Minibinder mutations against a Paenibacillus death-on-curing family toxin

This site asks a small helical binder to cover a mixed surface, where leucines, methionines and aromatic rings lie among acidic side chains and exposed backbone. Burying the nonpolar parts must be reconciled with finding partners for the polar ones. The target is a death-on-curing family toxin from a Paenibacillus type II toxin-antitoxin system. All structures here are computed, and each effect comes from comparing predicted interfaces rather than from measurement.

Target sequence: MIELTTEDIQQLHDDMIAEHGGIPGTKDPGRIDFIAQQPFEVIFGQETYPDLFSKAAAYLVLIARSHMFFDANKRTAAYACHVFLLRNGWTLMMPDFMYERIVLEAAQGFRTIKATAQELRRWGHEIE

Starting binder: LSLDEEGLSEEKKEEVREFIRELEEAIRSGKLSRRGAERILYAARWERRNIGAVRRAVRILLR

Predicted starting complex, target first:
């Protein structure tokens, strides 16, 4: 699996600010590094998020609620999840209204990473 | 293959058209199915005004 780097996440955020406006930059650069590493974290010899969709959900939920950027945290989270899946050969064929609701609920603290991964998995399609 | 170009600057329209040509070449060369290309374009519509990250992801996917 090909991870999103800190630089990848910063670029996605820059893209969202350039297209949609808002205050650029980060409240805490170290938080970006920390969040970028979490989906591939290993604790006691076990991956915290072992499969593709659990890692994608980790990017979505952790970015959405981290407040690591001044603006566009939800939009960056939504885009990061799509880009991570796509670079690893998968797309989400999920209706936009459902995806937007998942992202909003993640930002509000109403969704676990595990539950989010289950929803993403339902709508994931491998690219041939 | 298409992606909605309404509201895009001429520069952005050219980026979209270039991306579609890249997908068509991938289909012709056997690296990607037509259905796979359609799924990629479905993902790209999410942020059609700035497809750079999607284009980069596809290049990684296709080598």
């Amino acid at each position: 699996m090909i991870e999103l780097t800190t630089e990848d996440i910063q670029q996605l955020h820059d893209d969202m600010i350039a297209e949609h406006g808002g205050i650029p930059g980060t409240k805490d650069p170290g938080r970006i590094d920390f969040i970028a590493q979490q989906p591939f974290e290993v604790i006691f010899g076990q991956e915290t998020y072992p499969d593709l969709f659990s890692k994608a959900a980790a990017y979505l939920v952790l970015i959405a609620r981290s407040h690591m950027f001044f603006d566009a945290n939800k939009r960056t989270a939504a885009y990061a999840c799509h880009v991570f899946l796509l670079r690893n050969g998968w797309t989400l064929m999920m209706p936009d209204f459902m995806y937007e609701r998942i992202v909003l609920e993640a930002a509000q603290g109403f969704r676990t990473i595990k539950a989010t991964a289950q929803e993403l998995r339902r709508w994931g399609h491998e690219i041939e | 293959l298409s992606l909605d170009e309404e509201g895009l600057s001429e520069e952005k329209k050219e980026e979209v058209r270039e991306f579609i040509r890249e997908l068509e070449e991938a289909i012709r060369s056997g690296k990607l199915s037509r259905r796979g290309a359609e799924r990629i374009l479905y993902a790209a519509r999410w942020e059609r005004r700035n497809i750079g990250a999607v284009r980069r992801a596809v290049r990684i996917l296709l080598r």

The starting binder, which is the initial running best, meets the target mainly through its second and third helices and the loop between them.

W46F is predicted to leave binding about unchanged and is not kept. In the binder's second helix, Trp46 lies against the target's Ala78, His82, Tyr99 and Glu100. Phenylalanine retains only His82 and Tyr99, while binder Lys12 gains a salt bridge to target Glu19. The smaller ring appears to preserve the packing that matters.

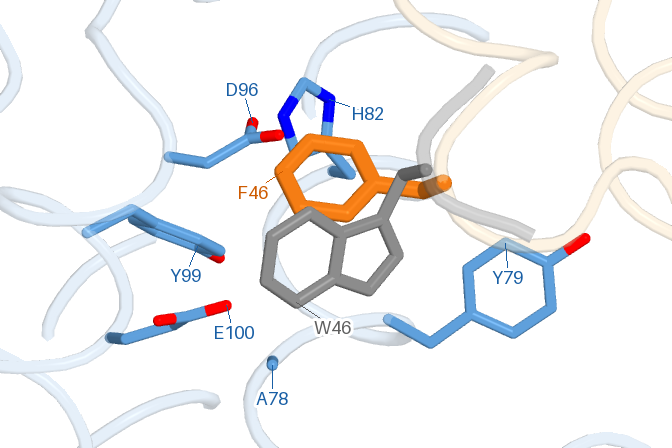
W46F near target His82 and Tyr99, with the old side chain gray, the new one orange and target residues blue. The close-ups each come from a single predicted structure, whose polar contacts are dashed; some don't hold up in repeat predictions, and the text doesn't count them.

N50H is predicted to diminish binding. Asn50, in the binder's connecting loop, packs against target Asp15 and makes a backbone hydrogen bond to Tyr79. Histidine keeps the bond but loses the packing, and binder Glu47 slips off target His20. A ring may fit here less well than a compact amide.

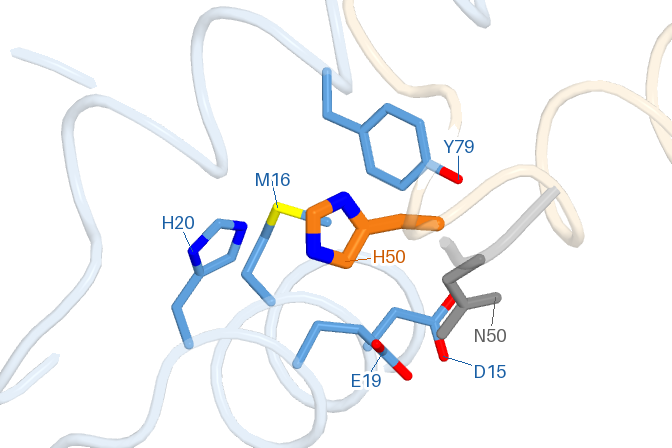
N50H with target Asp15, Glu19, His20 and Tyr79.

R49Q, in the same loop, also diminishes predicted binding. Arg49 forms a salt bridge with target Glu19. Glutamine still touches that residue but has no charge to pair with it, the likely reason for the loss.

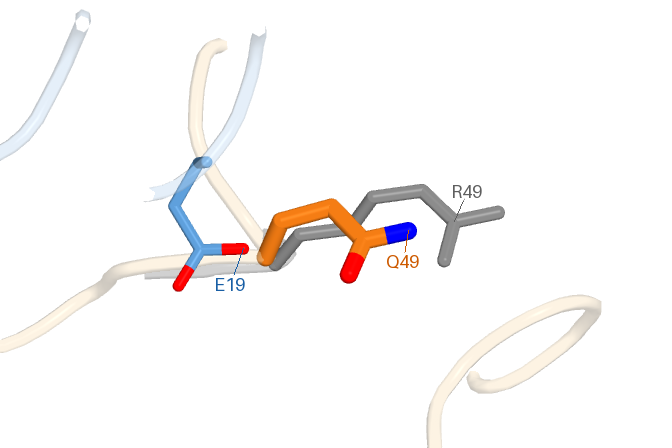
R49Q beside target Glu19.

With L32H, predicted binding falls sharply, and the binder has no reliable placement. Leu32, in a loop before the second helix, only grazes target Ile127 and Glu128. So little contact cannot explain the result, though the leucine may support the binder's own shape.

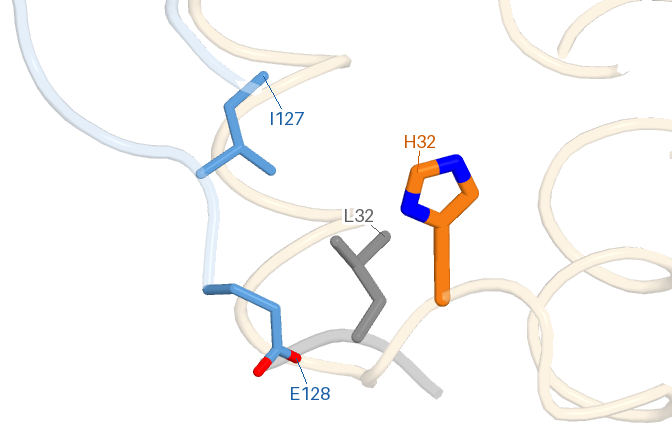
L32H near target Ile127 and Glu128.

Y42M is predicted to diminish binding. From the second helix, Tyr42 rests on target Met93 and hydrogen bonds to the backbone of Met94. Methionine keeps the packing but cannot replace the hydroxyl's bond. Despite gains elsewhere, binder Trp46 also loses target His82, and binder Glu47 loses its packing on His20.

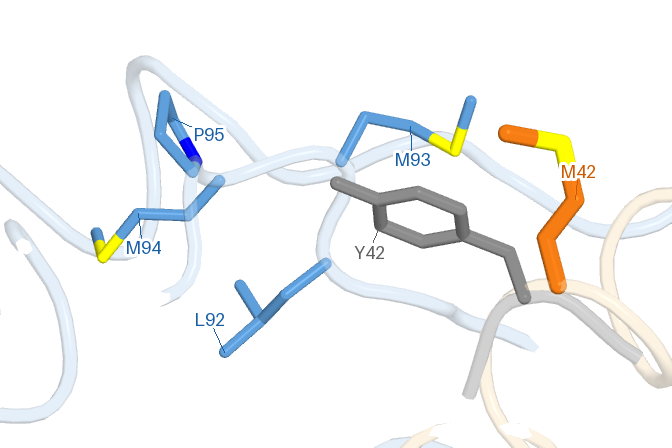
Y42M with target Leu92, Met93, Met94 and Pro95.

The pair L32F/W46F diminishes modelled binding. Binder Phe32 now packs on target Ile127, and Phe46 covers Ala78, His82 and Tyr99 but not Glu100. Since W46F alone was neutral, suspicion falls on position 32, where neither ring seems to substitute well for leucine.

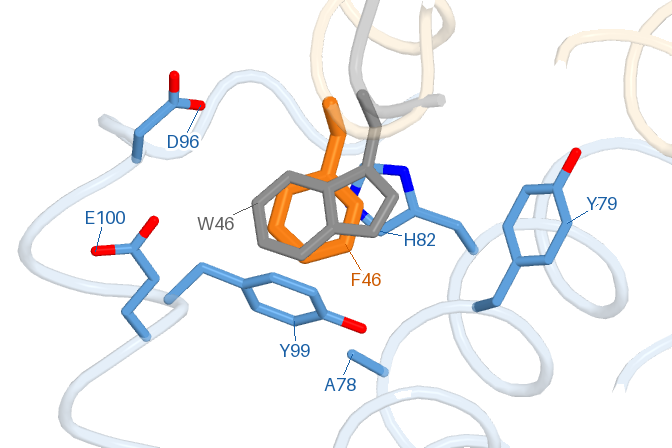
W46F, from the L32F/W46F design, near target Ala78, His82, Tyr99 and Glu100.

R45I is predicted to diminish binding greatly, leaving no trustworthy docked arrangement. Arg45, on the second helix, forms a salt bridge with target Asp96. Isoleucine offers that carboxylate neither charge nor hydrogen bonds, which suggests that the pairing helps anchor the binder.

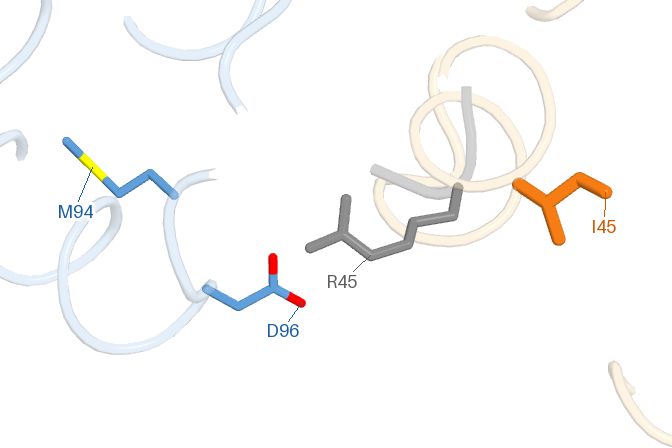
R45I near target Met94 and Asp96, with the variant laid onto the earlier design's pose.

For Y42D, the prediction is diminished binding. Aspartate still touches target Met93 but loses the bond to the Met94 backbone, and binder Ile60 leaves target Arg87. Like methionine, it probably lacks tyrosine's combination of a broad ring and a far-reaching hydroxyl.

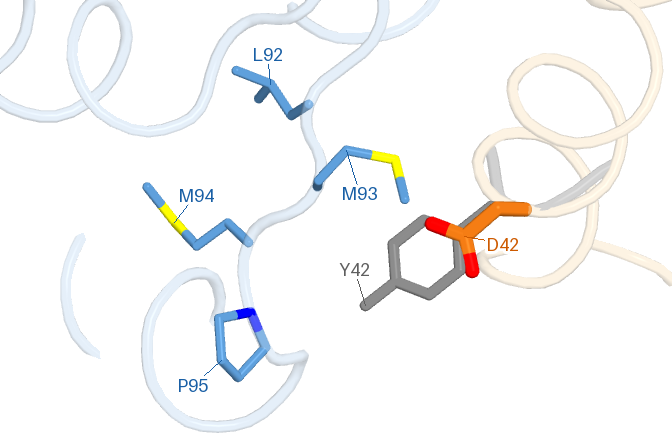
Y42D beside target Met93 and Met94.

A53I brings a large drop in predicted binding. Ala53, in the third helix, sits against target Tyr79, whereas isoleucine meets Leu12 and Asp15 instead. Binder Glu47 loses its packing on target Met16 and its hydrogen bond to His20, and binder Arg35 loses its salt bridge to Glu128. The branched side chain seems too large to let the helix settle as before.

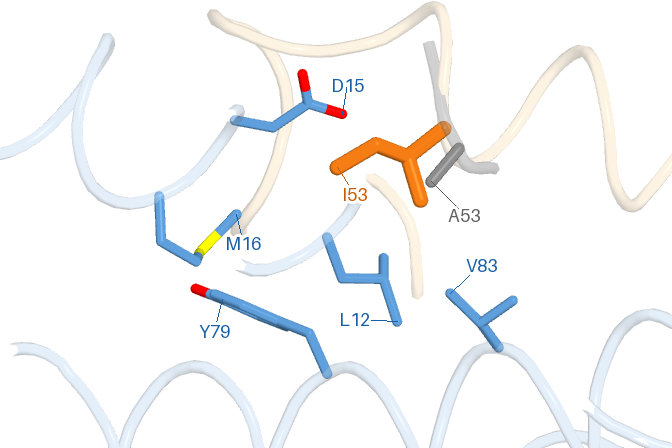
A53I among target Leu12, Asp15, Met16, Tyr79 and Val83.

L61F makes little difference to predicted binding and is set aside. Near the end of the third helix, Leu61 contacts target Gly89 and Ile127. Phenylalanine keeps both and adds Arg87, so there is apparently room for a ring, though this one brings no clear benefit.

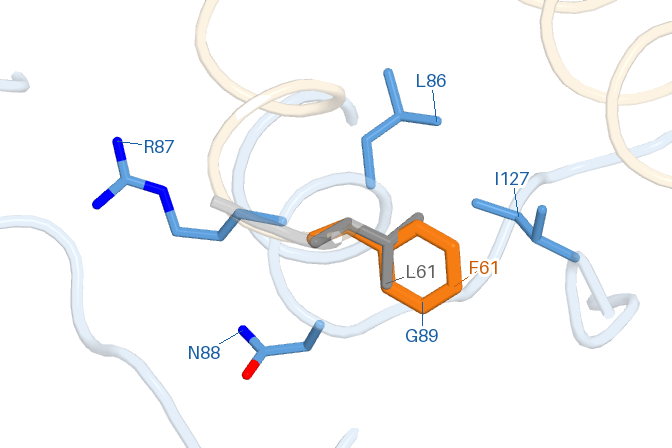
L61F with target Arg87, Gly89 and Ile127.

Y42Q is predicted to diminish binding severely. Glutamine also stays on target Met93 without bonding to the Met94 backbone. Binder Arg35 loses target Glu128, Arg39 loses Thr91, and Glu47 no longer packs on His20. All the replacements for Tyr42 give up the same ring and bond, and the wider loosening here may explain the heavier cost.

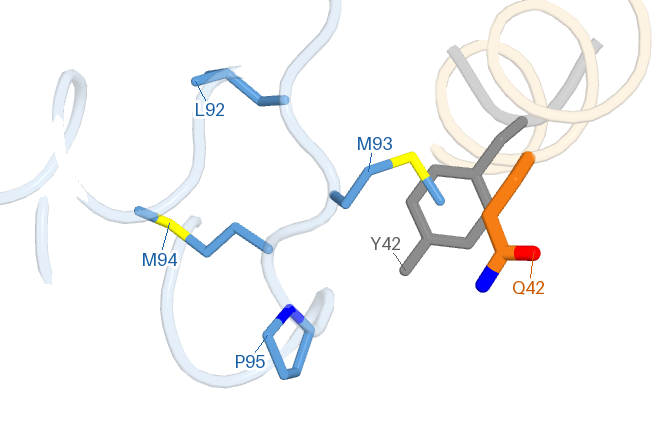
Y42Q near target Leu92, Met93 and Met94.

R39K/A43L is predicted to boost binding and becomes the running best. Both positions lie on the second helix. Lys39 preserves arginine's contacts with target Thr91, Met93, His125 and the Glu126 backbone, adding a backbone hydrogen bond to Thr91 and a salt bridge to Glu128. Ala43 hardly reached Thr91, whereas leucine packs on it and on His82. Binder Ile40 gains target Leu86, and binder Glu47 moves its hydrogen bond from target His20 to His82. Better charge pairing and a filled gap are both plausible causes, but neither mutation is tested alone.

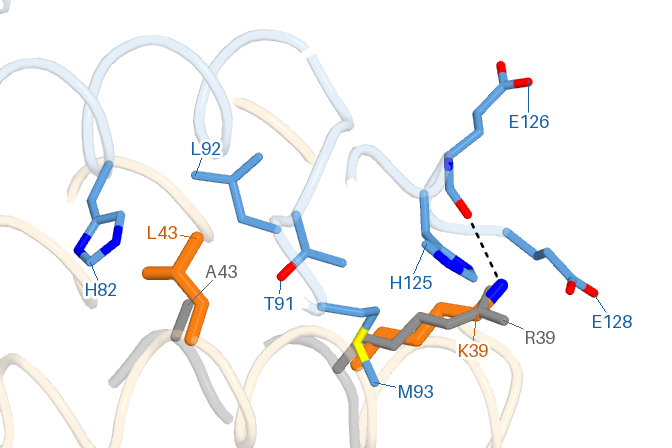
R39K/A43L with target His82, Thr91, Met93, His125, Glu126 and Glu128.

Adding L61W boosts predicted binding, and this design takes over as the running best. Tryptophan touches the same target residues as leucine, Gly89 and Ile127. Elsewhere, binder Leu43 gains target Leu86 and Leu92, while binder Lys39 exchanges its bonds to Thr91 and Glu126 for one to His125. The larger ring may seat the helices more snugly. Phenylalanine was tried on a different background, so the two rings are not directly compared.

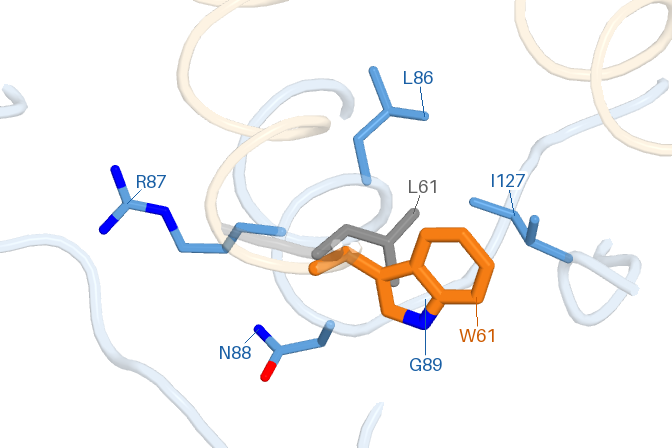
L61W near target Leu86, Arg87, Gly89 and Ile127.

G36D/R45K is predicted to diminish binding substantially, and the binder docks differently. Gly36, in the second helix, only brushed target Glu128. In the new arrangement, binder Asp36 sits near the like charge of target Asp96, and Lys45 pairs with Asp15 instead of Asp96. An acid introduced beside Glu128 could drive the shift, as could the shorter reach of lysine, and this design cannot separate them.

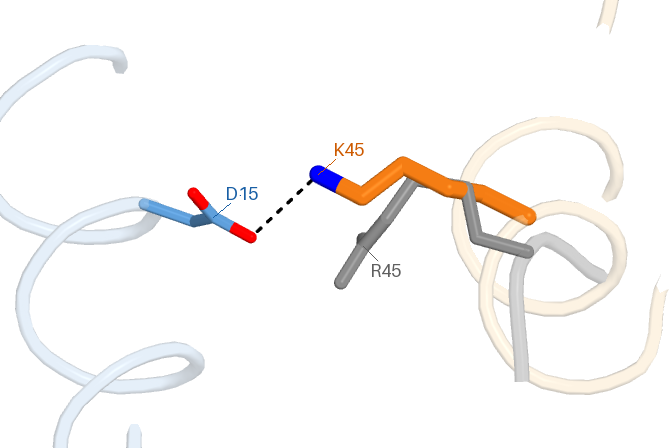
R45K, from the G36D/R45K design, near target Asp15, with the old binder laid onto the new pose.

W46F, now made alongside R39K/A43L/L61W, is predicted to boost binding and joins the running best. In this background, Trp46 packs on target His82, Asp96, Tyr99 and Glu100 and hydrogen bonds to Asp96. Phenylalanine gives up the bond but keeps all that packing. Binder Tyr42 gains packing on target Met94 and binder Glu47 on His82, while binder Lys39 recovers its backbone bond to Thr91. Binder Arg49 loses its salt bridge to target Glu19, which Lys12 may make dispensable by pairing with the same acid. The smaller ring perhaps fits better once Leu43 also leans on His82, so a neutral mutation can be worth revisiting after its neighbours change.

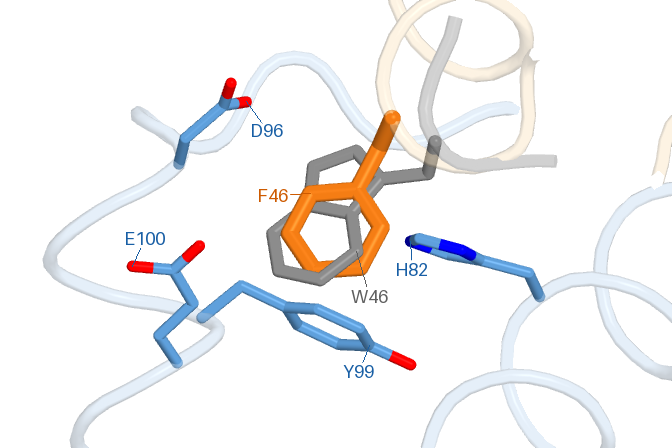
W46F with target His82, Asp96, Tyr99 and Glu100.

G36R sharply diminishes predicted binding. Gly36 only skims target Ile127 and Glu128, whereas arginine forms a salt bridge to Asp96 in a different docking arrangement. Designs with either charge at position 36 lose the original placement, suggesting that the problem is a lack of room for a side chain.

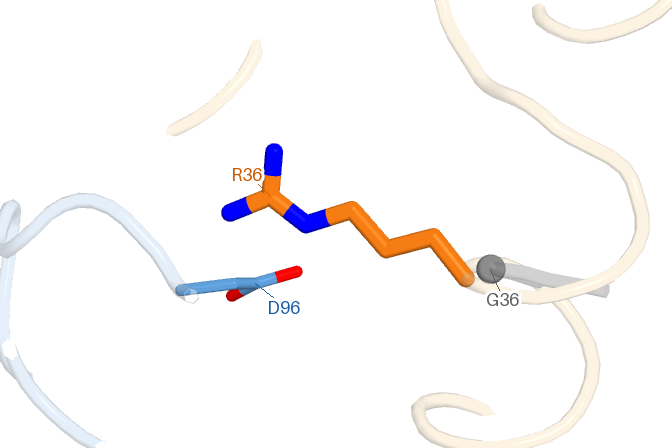
G36R near target Asp96, with the old binder laid onto the new pose.

The best design overall carries R39K/A43L/W46F/L61W. It is predicted to bind far better than the starting binder, with a confidently modelled interface.

Final binder: LSLDEEGLSEEKKEEVREFIRELEEAIRSGKLSRRGAEKILYLARFERRNIGAVRRAVRIWLR

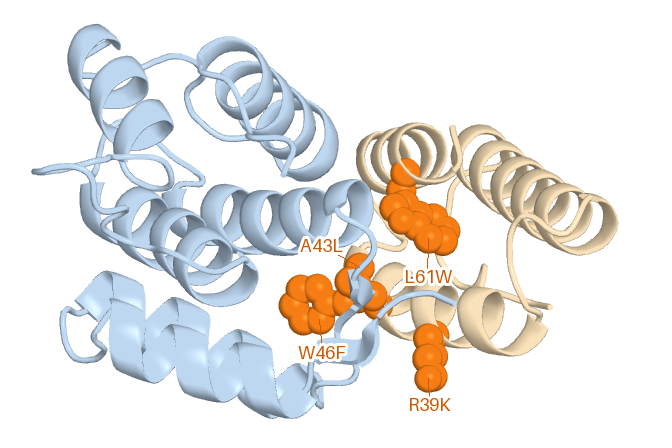
The final complex, with the target pale blue, the binder pale orange and side chains that differ from the start shown as orange spheres.

The predictions favor a nonpolar centre bordered by well-placed positive charges. On the binder, that means leucine at 43 against target His82, Leu86, Thr91 and Leu92, phenylalanine at 46 against His82 and Tyr99, and tryptophan at 61 against Arg87, Gly89 and Ile127. Binder position 42 prefers tyrosine over target Met93 and Met94, although the best design holds it there by packing, without the original hydrogen bond.

Around that centre, the models favor binder Arg45 for target Asp96, binder Lys39 (introduced together with Leu43) for Glu128, and a basic partner for Glu19. Binder Asn50 and Ala53 suit the close approach to target Tyr79. The changes to avoid are bulk at binder position 53, a charged side chain in place of Gly36, rings in place of Leu32 or Asn50, and removal of the ring at 42 or the charge at 45 or 49.